Engineer: The target is SH3 domain-binding glutamic acid-rich-like protein from Neobatrachia: MVTRVYTASSSCSTTIKKQQQELMQYLESHNIDCEIVDITMSEEQKQWMYKNIPKDKWPKQGRPLPPQIFNDETYCGDYNAFFEAKESNTVSSFLRIKAK

The starting binder is an antibody Fv: VH: EVQLVQSGAEVKKPGSSVKVSCKASGGTFSNSMISWVRQAPGQGLEWMGAIILTFDADNYAQKFQGRVTITADESTSTAYMELSSLRSEDTAVYYCARKVLGDDLVEYWGQGTLVTVSS VL: NFMLTQPHSVSESPGKTVTISCTRSSGGIGYTSVQWYQQRPGSAPTTVIYEDNKRPSGVPDRFSGSIDSSSNSASLTISGLKTEDEADYYCQSDEFPTVAPVFGGGTKLTVL

Structure prediction before any mutation:
Amino acid sequence: MVTRVYTASSSCSTTIKKQQQELMQYLESHNIDCEIVDITMSEEQKQWMYKNIPKDKWPKQGRPLPPQIFNDETYCGDYNAFFEAKESNTVSSFLRIKAK
Amino acid sequence: EVQLVQSGAEVKKPGSSVKVSCKASGGTFSNSMISWVRQAPGQGLEWMGAIILTFDADNYAQKFQGRVTITADESTSTAYMELSSLRSEDTAVYYCARKVLGDDLVEYWGQGTLVTVSS
Amino acid sequence: NFMLTQPHSVSESPGKTVTISCTRSSGGIGYTSVQWYQQRPGSAPTTVIYEDNKRPSGVPDRFSGSIDSSSNSASLTISGLKTEDEADYYCQSDEFPTVAPVFGGGTKLTVL
């Protein structure tokens, strides 16, 4: 089971840039192995991401924005859901991984 | 150097539409995020929406959803903002602003376009 | 859906230091980026601070930005005030999770 983080390396958004950096720093500092998927490098991966985010998790307006987090092919959530999990100390549950 | 040159002032009647252009130079145009921000006389800045060319996405302020359309033409390095169903409260200076992918994500602003909606 | 609150006006003498506050009503200011814009009368805005505390090329180092998570606010500090600094100043932060920009109401800086 692999944590997969869908990112955009060329979003031009300072907030998306900040959020992606903070997520990666958290995963690295907690020794959580992850695979990075850059959707600006692959239209196929971008369309897979959209298809596999449950519709009830889509924003009311527009499209889901990176970063988006999966465990293999199972959707975990977006940056807001990750941040809430971090604040409540439930990141392992959010990522669907076992605590050691 | 990044520069943005906007189309000239317009006078419009209520109920009509306006389309403002924003020609960009400097950097690669497709590596841009282009926002539209307006300022009514004596008022502050109000974000209307953006097109993120690097990600092929757009986003609109809820207030303008359904009335504003932001597009871009890469062959001319020009972005457009169209606002429909104009009302007198839409009288404002309309700015385009651009961020270019690179070492910094500084926002550069056009000179502004006055749109006057006559009653 | 949040507001950024700035003082309506501030004034200070040349050579002194001024701090302009920007308080976010909901959501953490620290996990979105904050920009500051200067607008002189009759002119387009220009960026003086981006990504919380970075200065664009050509902006003097007497301009600085900071974030205070405990008060959920951002600040623009201008030291060594010059008469050319007289302008309107706007903070900007993003709505979360849409990343839509929201501007503060603006602060008129008068240099006496």

How does it sit?

Analyst: The structures and every gain or loss in binding are computed, with no measurement to confirm them. Numbering is sequential along each chain, and binder residues carry a VH or VL label.

VH Met33, Thr54 and Leu101 meet the target loop around Ser10 and Cys12, while VH Phe55 rests against target Ala8, Ile39 and Pro66. VL covers the helix from target Thr14 to Gln19, with VL Phe96 also reaching target Tyr79 and Asn80. This design is our first baseline, the running best against which each mutant is judged.

Engineer: VH Ile52, in CDR-H2, only grazes target Ser11. Would p.Ile52Phe strengthen the binder's grip?

Analyst: Yes, it strengthens predicted binding and becomes the baseline. The ring lies against target Ile16 and Leu65, and neighbouring VH residues gain hydrogen bonds to target Arg63, although some VL contacts go. Phenylalanine probably reaches a hydrophobic patch that isoleucine misses.

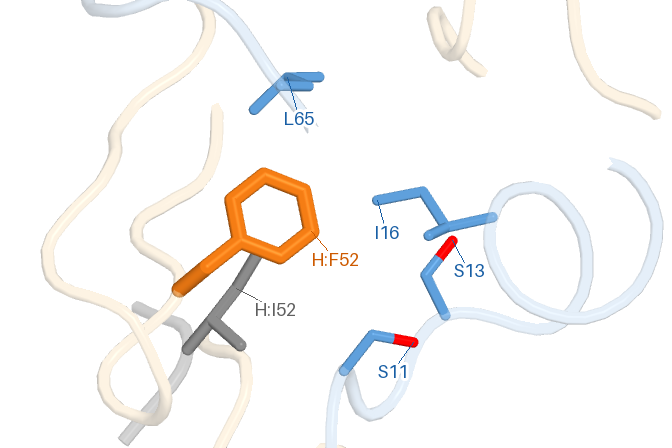
VH p.Ile52Phe near target Ser11, Ser13, Ile16 and Leu65, with the old side chain gray, the new one orange and target residues blue. Throughout, dashed lines are the polar contacts of just the one model drawn; some don't hold up in repeat predictions, and the text doesn't count them.

Engineer: Compare VH p.Phe52Leu, which replaces that ring on target Ile16 and Leu65, with the baseline: which binds more tightly?

Analyst: The baseline, by a wide predicted margin. Leucine loses target Ile16 and only brushes Leu65. Hydrophobicity alone seems insufficient without the ring's reach and flat face.

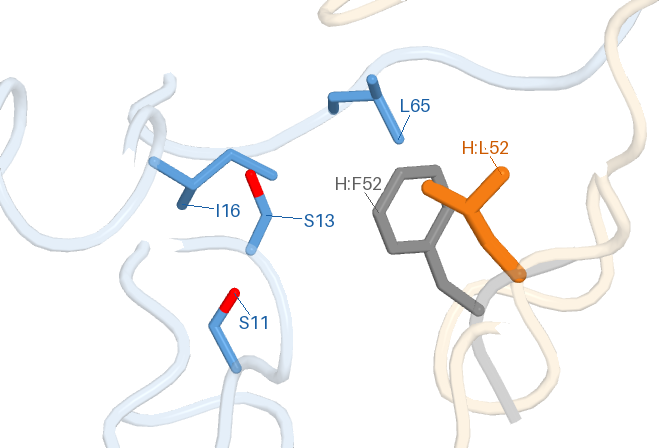
VH p.Phe52Leu with target Ser11, Ser13, Ile16 and Leu65.

Engineer: VH Thr54 touches target Ser10 and hydrogen-bonds to its backbone. Does p.Thr54Tyr tend to improve or spoil binding?

Analyst: It is predicted to spoil it. Tyrosine bonds instead to the backbone of target Ile39 and Thr40 and contacts Lys46, while VH Asp58 and Asn59 lose contacts. The new interactions apparently fail to repay those lost.

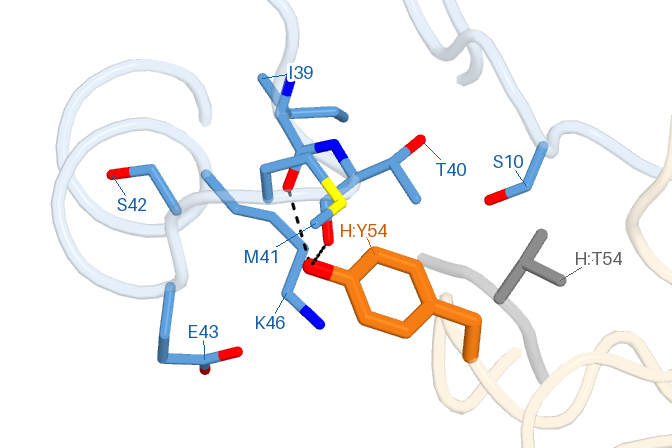
VH p.Thr54Tyr with target residues including Ser10, Ile39, Thr40 and Lys46.

Engineer: VH Asn59 leans on target Leu65. Would p.Asn59Glu strengthen the grip?

Analyst: No, the modelled grip weakens. Glutamate keeps that contact, but VL Val99 loses its own with target Leu65. A charge beside this hydrophobic patch may be costly to shield from water.

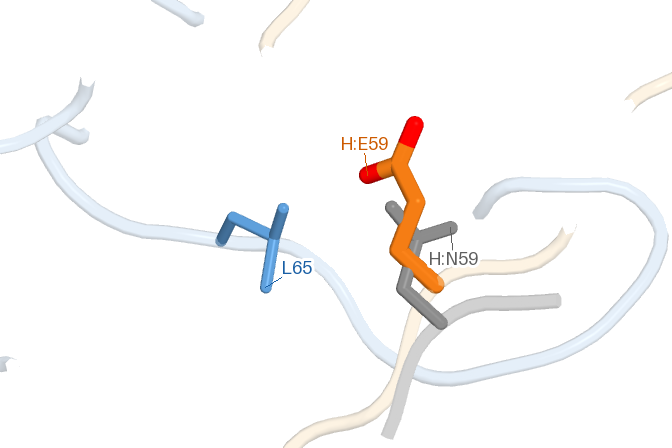
VH p.Asn59Glu beside target Leu65.

Engineer: VH Met33, in CDR-H1, sits against target Cys12. Which binds more tightly, p.Met33Phe or the baseline?

Analyst: The baseline is expected to. Phenylalanine still meets target Cys12, but VH Thr54, Asp58 and Asn59 lose contacts. A rigid ring may fit less easily than flexible methionine.

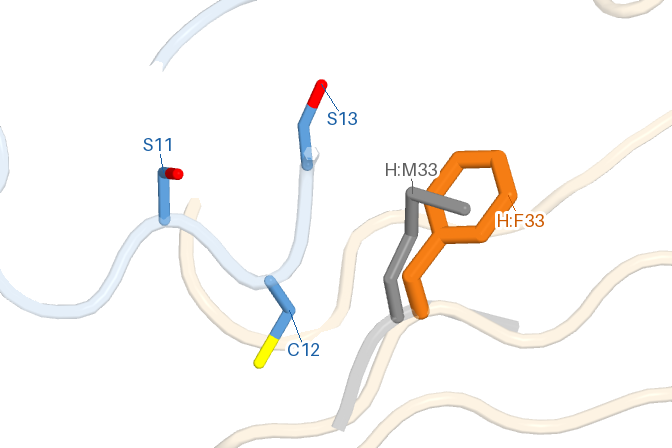
VH p.Met33Phe with target Ser11, Cys12 and Ser13.

Engineer: VL Pro97, in CDR-L3, touches target Asn80, and its backbone hydrogen-bonds to target Gln19. Does p.Pro97Val improve or spoil binding?

Analyst: It spoils computed binding. Valine retains target Asn80 but drops the hydrogen bond, and VH Phe52 leaves target Leu65. Proline's restricted backbone probably holds the loop in a useful shape.

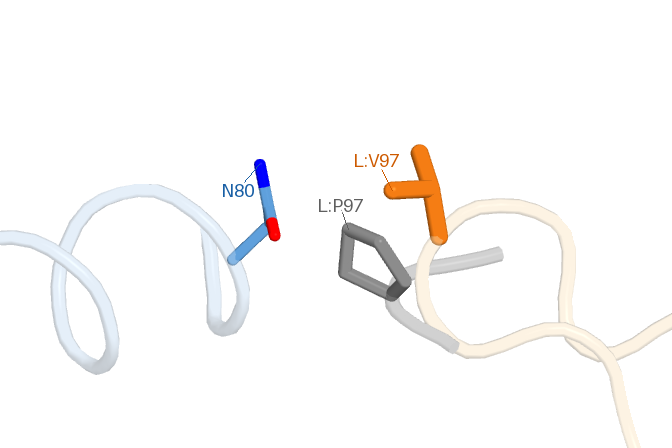
VL p.Pro97Val beside target Asn80, with the old binder overlaid on the new pose.

Engineer: VH Asn31, in CDR-H1, scarcely reaches target Cys12. Would p.Asn31His strengthen the grip?

Analyst: No, it is predicted to weaken it. Histidine finds no lasting contact with the target, and the contacts do not explain the decline.

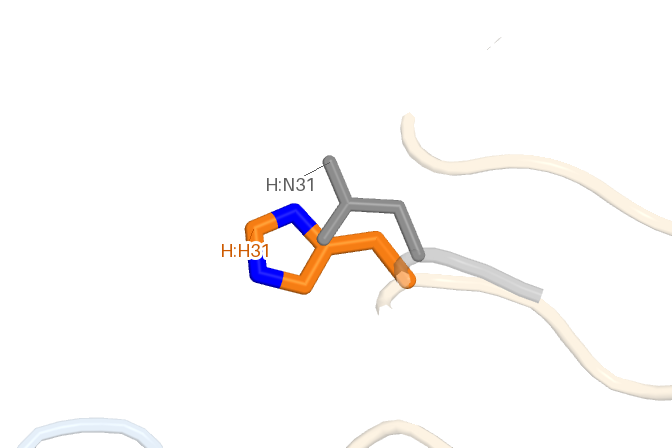
VH p.Asn31His, with no target residue close enough to draw.

Engineer: Back to VH Met33, on target Cys12. Between p.Met33Trp and the baseline, which binds more tightly?

Analyst: The baseline, by far, in the prediction. Tryptophan covers target Cys12 and Ser13, but VH Asp56 and Asp58 lose their hydrogen bonds to target Arg63. As with phenylalanine, bulk here seems to disturb CDR-H2.

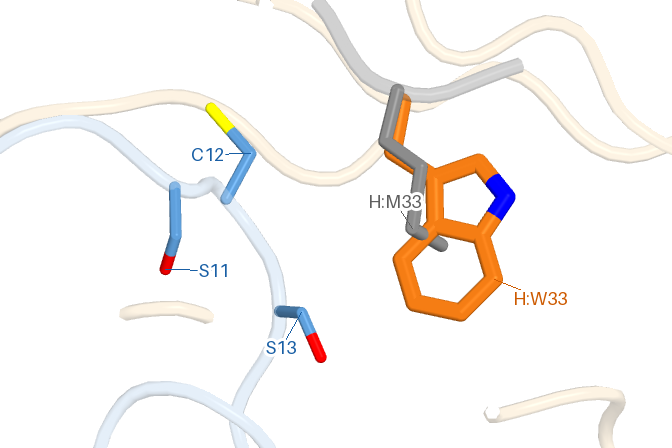
VH p.Met33Trp with target Ser11, Cys12 and Ser13.

Engineer: VL Thr98, in CDR-L3, skims target Thr15 and Gln19. Does p.Thr98Leu tend to help or harm binding?

Analyst: It greatly harms predicted binding. Leucine merely brushes target Thr15, and VL Ser33 loses its hydrogen bond to target Thr14. Threonine may support the loop's shape, though these modest changes hardly explain so large a drop.

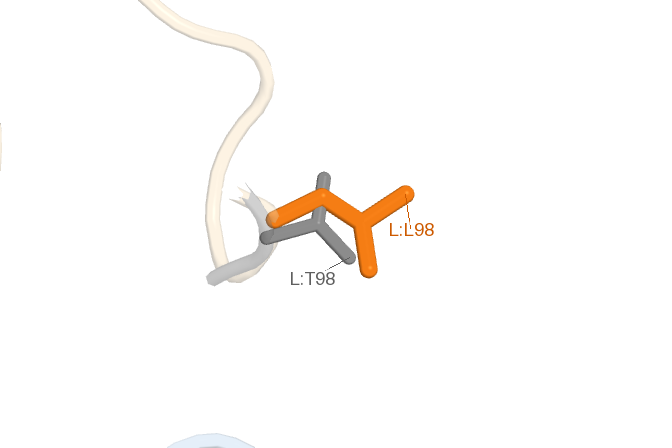
VL p.Thr98Leu, with no target residue near enough to show.

Engineer: VH Asp58, in CDR-H2, hydrogen-bonds to the backbone of target Arg63 through both its side chain and its backbone. Would p.Asp58Glu strengthen the grip?

Analyst: Yes, modelled binding strengthens, and the edit joins VH Phe52 in the baseline. Glutamate gives up those bonds and only grazes target Gly62, Arg63 and Leu65, while the VL Tyr31 backbone gains a bond to target Lys18. These contacts offer no clear reason for the gain.

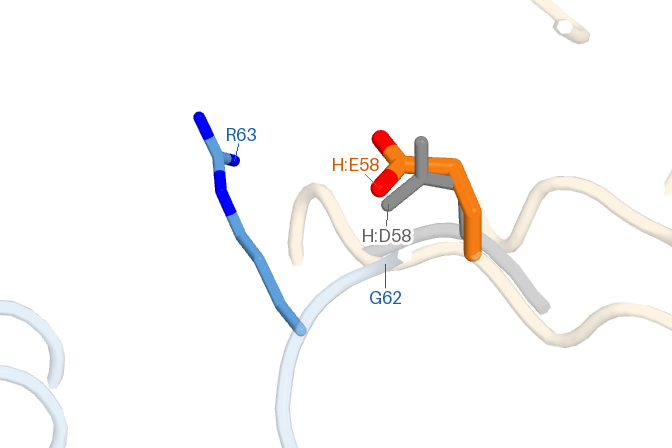
VH p.Asp58Glu with target Gly62 and Arg63.

Engineer: VL Pro97 now rests on target Tyr79, Asn80 and Phe83, still bonding to Gln19. Compare p.Pro97Leu with the baseline: which binds more tightly?

Analyst: The baseline is predicted to bind much more tightly. Leucine keeps only target Asn80, and VH Phe52 loses target Ile16. Like valine, it suggests that an ordinary hydrophobic residue cannot supply proline's geometry.

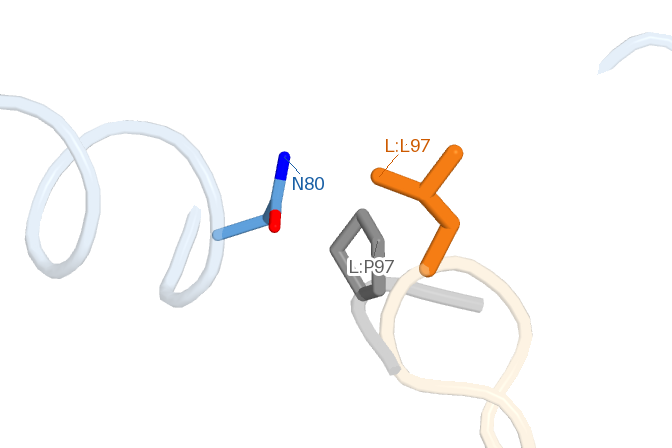
VL p.Pro97Leu beside target Asn80, with the old binder overlaid on the new pose.

Engineer: VL Val99 nestles among target Thr15, Ile16 and Leu65. Does p.Val99Phe improve or spoil binding?

Analyst: It is expected to spoil it badly. No reliable pose emerges, so its contacts cannot be described. The ring may be too large for the space valine fills.

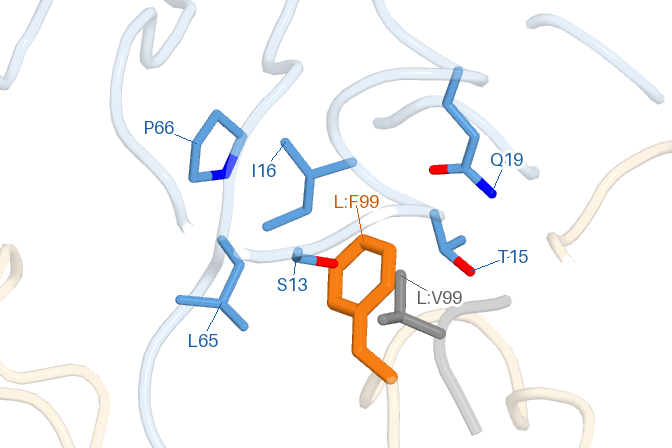
VL p.Val99Phe with target residues including Thr15, Ile16 and Leu65.

Engineer: VH Phe52 lies on target Ile16 and Leu65. Would p.Phe52Trp strengthen the grip?

Analyst: No, the computed grip weakens. Tryptophan keeps those contacts and adds a hydrogen bond to the backbone of target Ser11, so the contacts leave the loss unexplained. Taken with isoleucine and leucine, it suggests phenylalanine is the closest fit in size and shape.

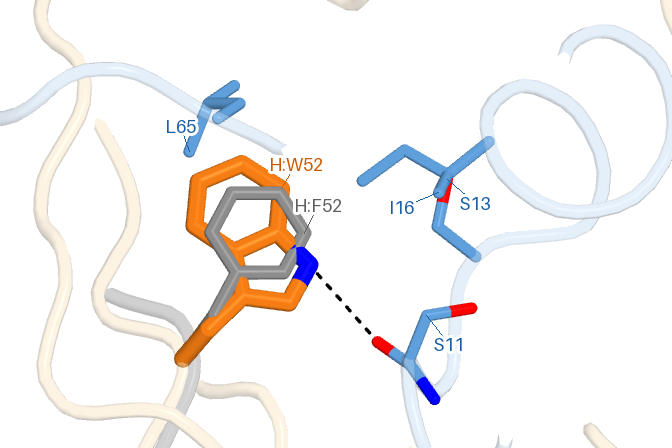
VH p.Phe52Trp with target Ser11, Ser13, Ile16 and Leu65.

Engineer: VL Tyr31, in CDR-L1, lies along target Lys18 and bonds to it through its own backbone. Which binds more tightly, p.Tyr31Asn or the baseline?

Analyst: The baseline, with a large predicted advantage. Asparagine hardly reaches target Lys18, and VH Asp56 loses a salt bridge to target Lys46. The small amide probably cannot replace the ring's broad surface against the helix.

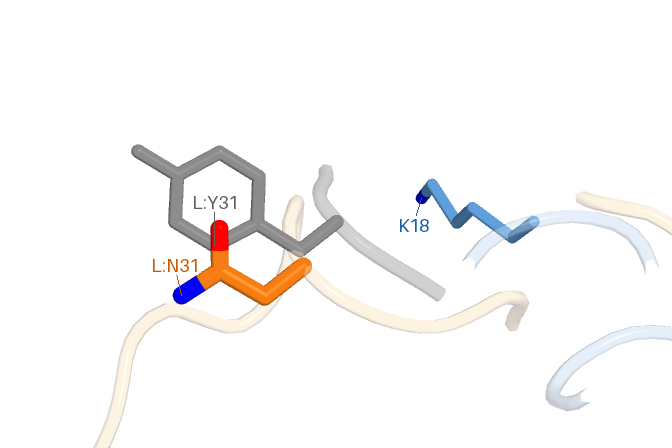
VL p.Tyr31Asn beside target Lys18.

Engineer: VH Ala57, in CDR-H2, lightly touches target Tyr50, Arg63, Pro64 and Leu65. Does p.Ala57Leu tend to improve or spoil binding?

Analyst: It spoils modelled binding. Leucine meets target Gly62 and the pose shifts, costing VH Met33 its contact with target Cys12 and VH Phe55 its backbone bond to target Tyr50. There seems to be little spare room here.

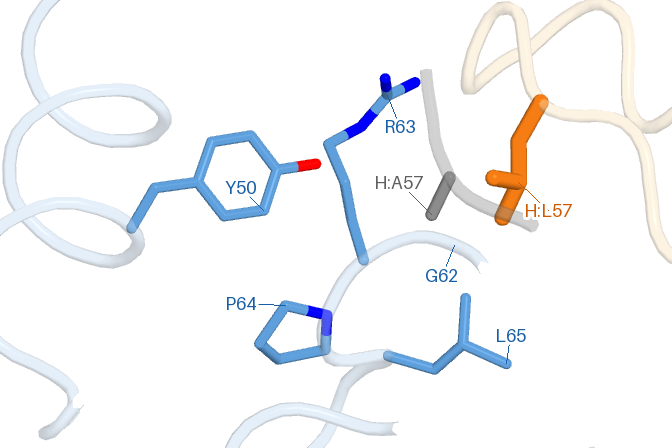
VH p.Ala57Leu with target Tyr50, Gly62, Arg63, Pro64 and Leu65.

Engineer: VL Ser33, in CDR-L1, hydrogen-bonds to target Thr14. Would p.Ser33Asp strengthen the grip?

Analyst: Yes, predicted binding strengthens greatly, and this mutant becomes the baseline. Aspartate keeps the bond, VL Phe96 gains target Thr15, and VH Glu58 bonds to the backbone of target Arg63. A carboxylate may accept the hydrogen bond more strongly and suit the positive charge of nearby target Lys18.

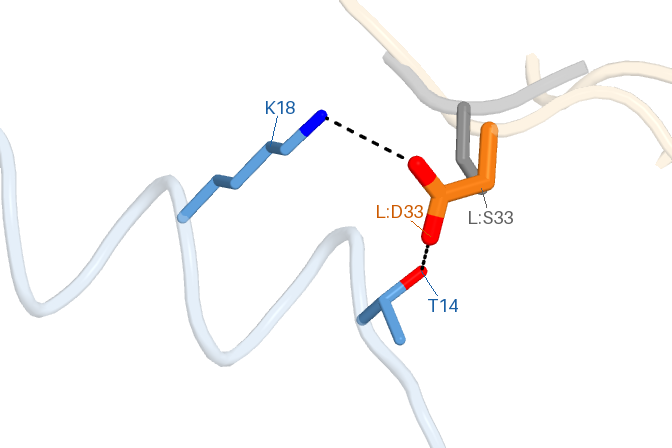
VL p.Ser33Asp with target Thr14 and Lys18.

Engineer: Which design ranks best overall?

Analyst: VH p.Ile52Phe + VH p.Asp58Glu + VL p.Ser33Asp, predicted to bind far better than the start, with a confidently modelled interface. Its sequence is: VH: EVQLVQSGAEVKKPGSSVKVSCKASGGTFSNSMISWVRQAPGQGLEWMGAIFLTFDAENYAQKFQGRVTITADESTSTAYMELSSLRSEDTAVYYCARKVLGDDLVEYWGQGTLVTVSS VL: NFMLTQPHSVSESPGKTVTISCTRSSGGIGYTDVQWYQQRPGSAPTTVIYEDNKRPSGVPDRFSGSIDSSSNSASLTISGLKTEDEADYYCQSDEFPTVAPVFGGGTKLTVL

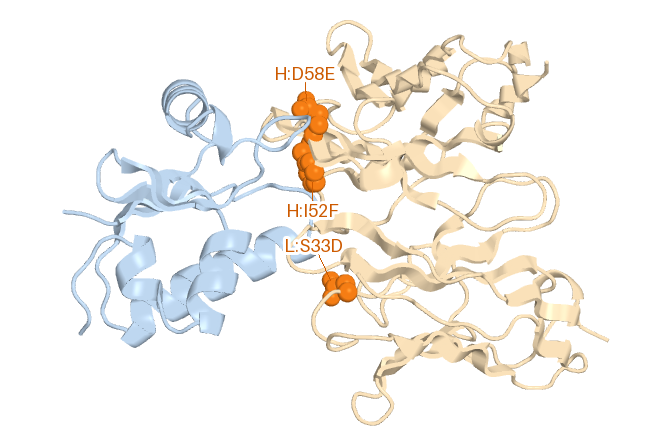
The final complex, with the target pale blue, the binder pale orange and the side chains that differ from the start as orange spheres.

Engineer: What does this target want from a binder?

Analyst: The predictions favor closely fitted hydrophobic side chains on target Ile16 and Leu65: phenylalanine at VH 52 and valine at VL 99. Along the target helix, they favor aspartate at VL 33 and tyrosine at VL 31, with VL Pro97 and Thr98 preserved. At the target's Ser10 to Cys12 loop, they prefer flexible VH Met33 and small, polar VH Thr54. Near target Arg63, they favor small VH Ala57 and acidic VH Glu58, which forms a salt bridge with that arginine in the final model. VH Phe55 and VL Phe96 also make broad contacts, though no mutant tests them.

The predictions argue against aromatic rings at VH 33, VH 54 and VL 99, leucine or tryptophan at VH 52, histidine at VH 31 and a negative charge at VH 59. They generally favor fit over bulk, since larger side chains often gain a local contact while the interface loses others.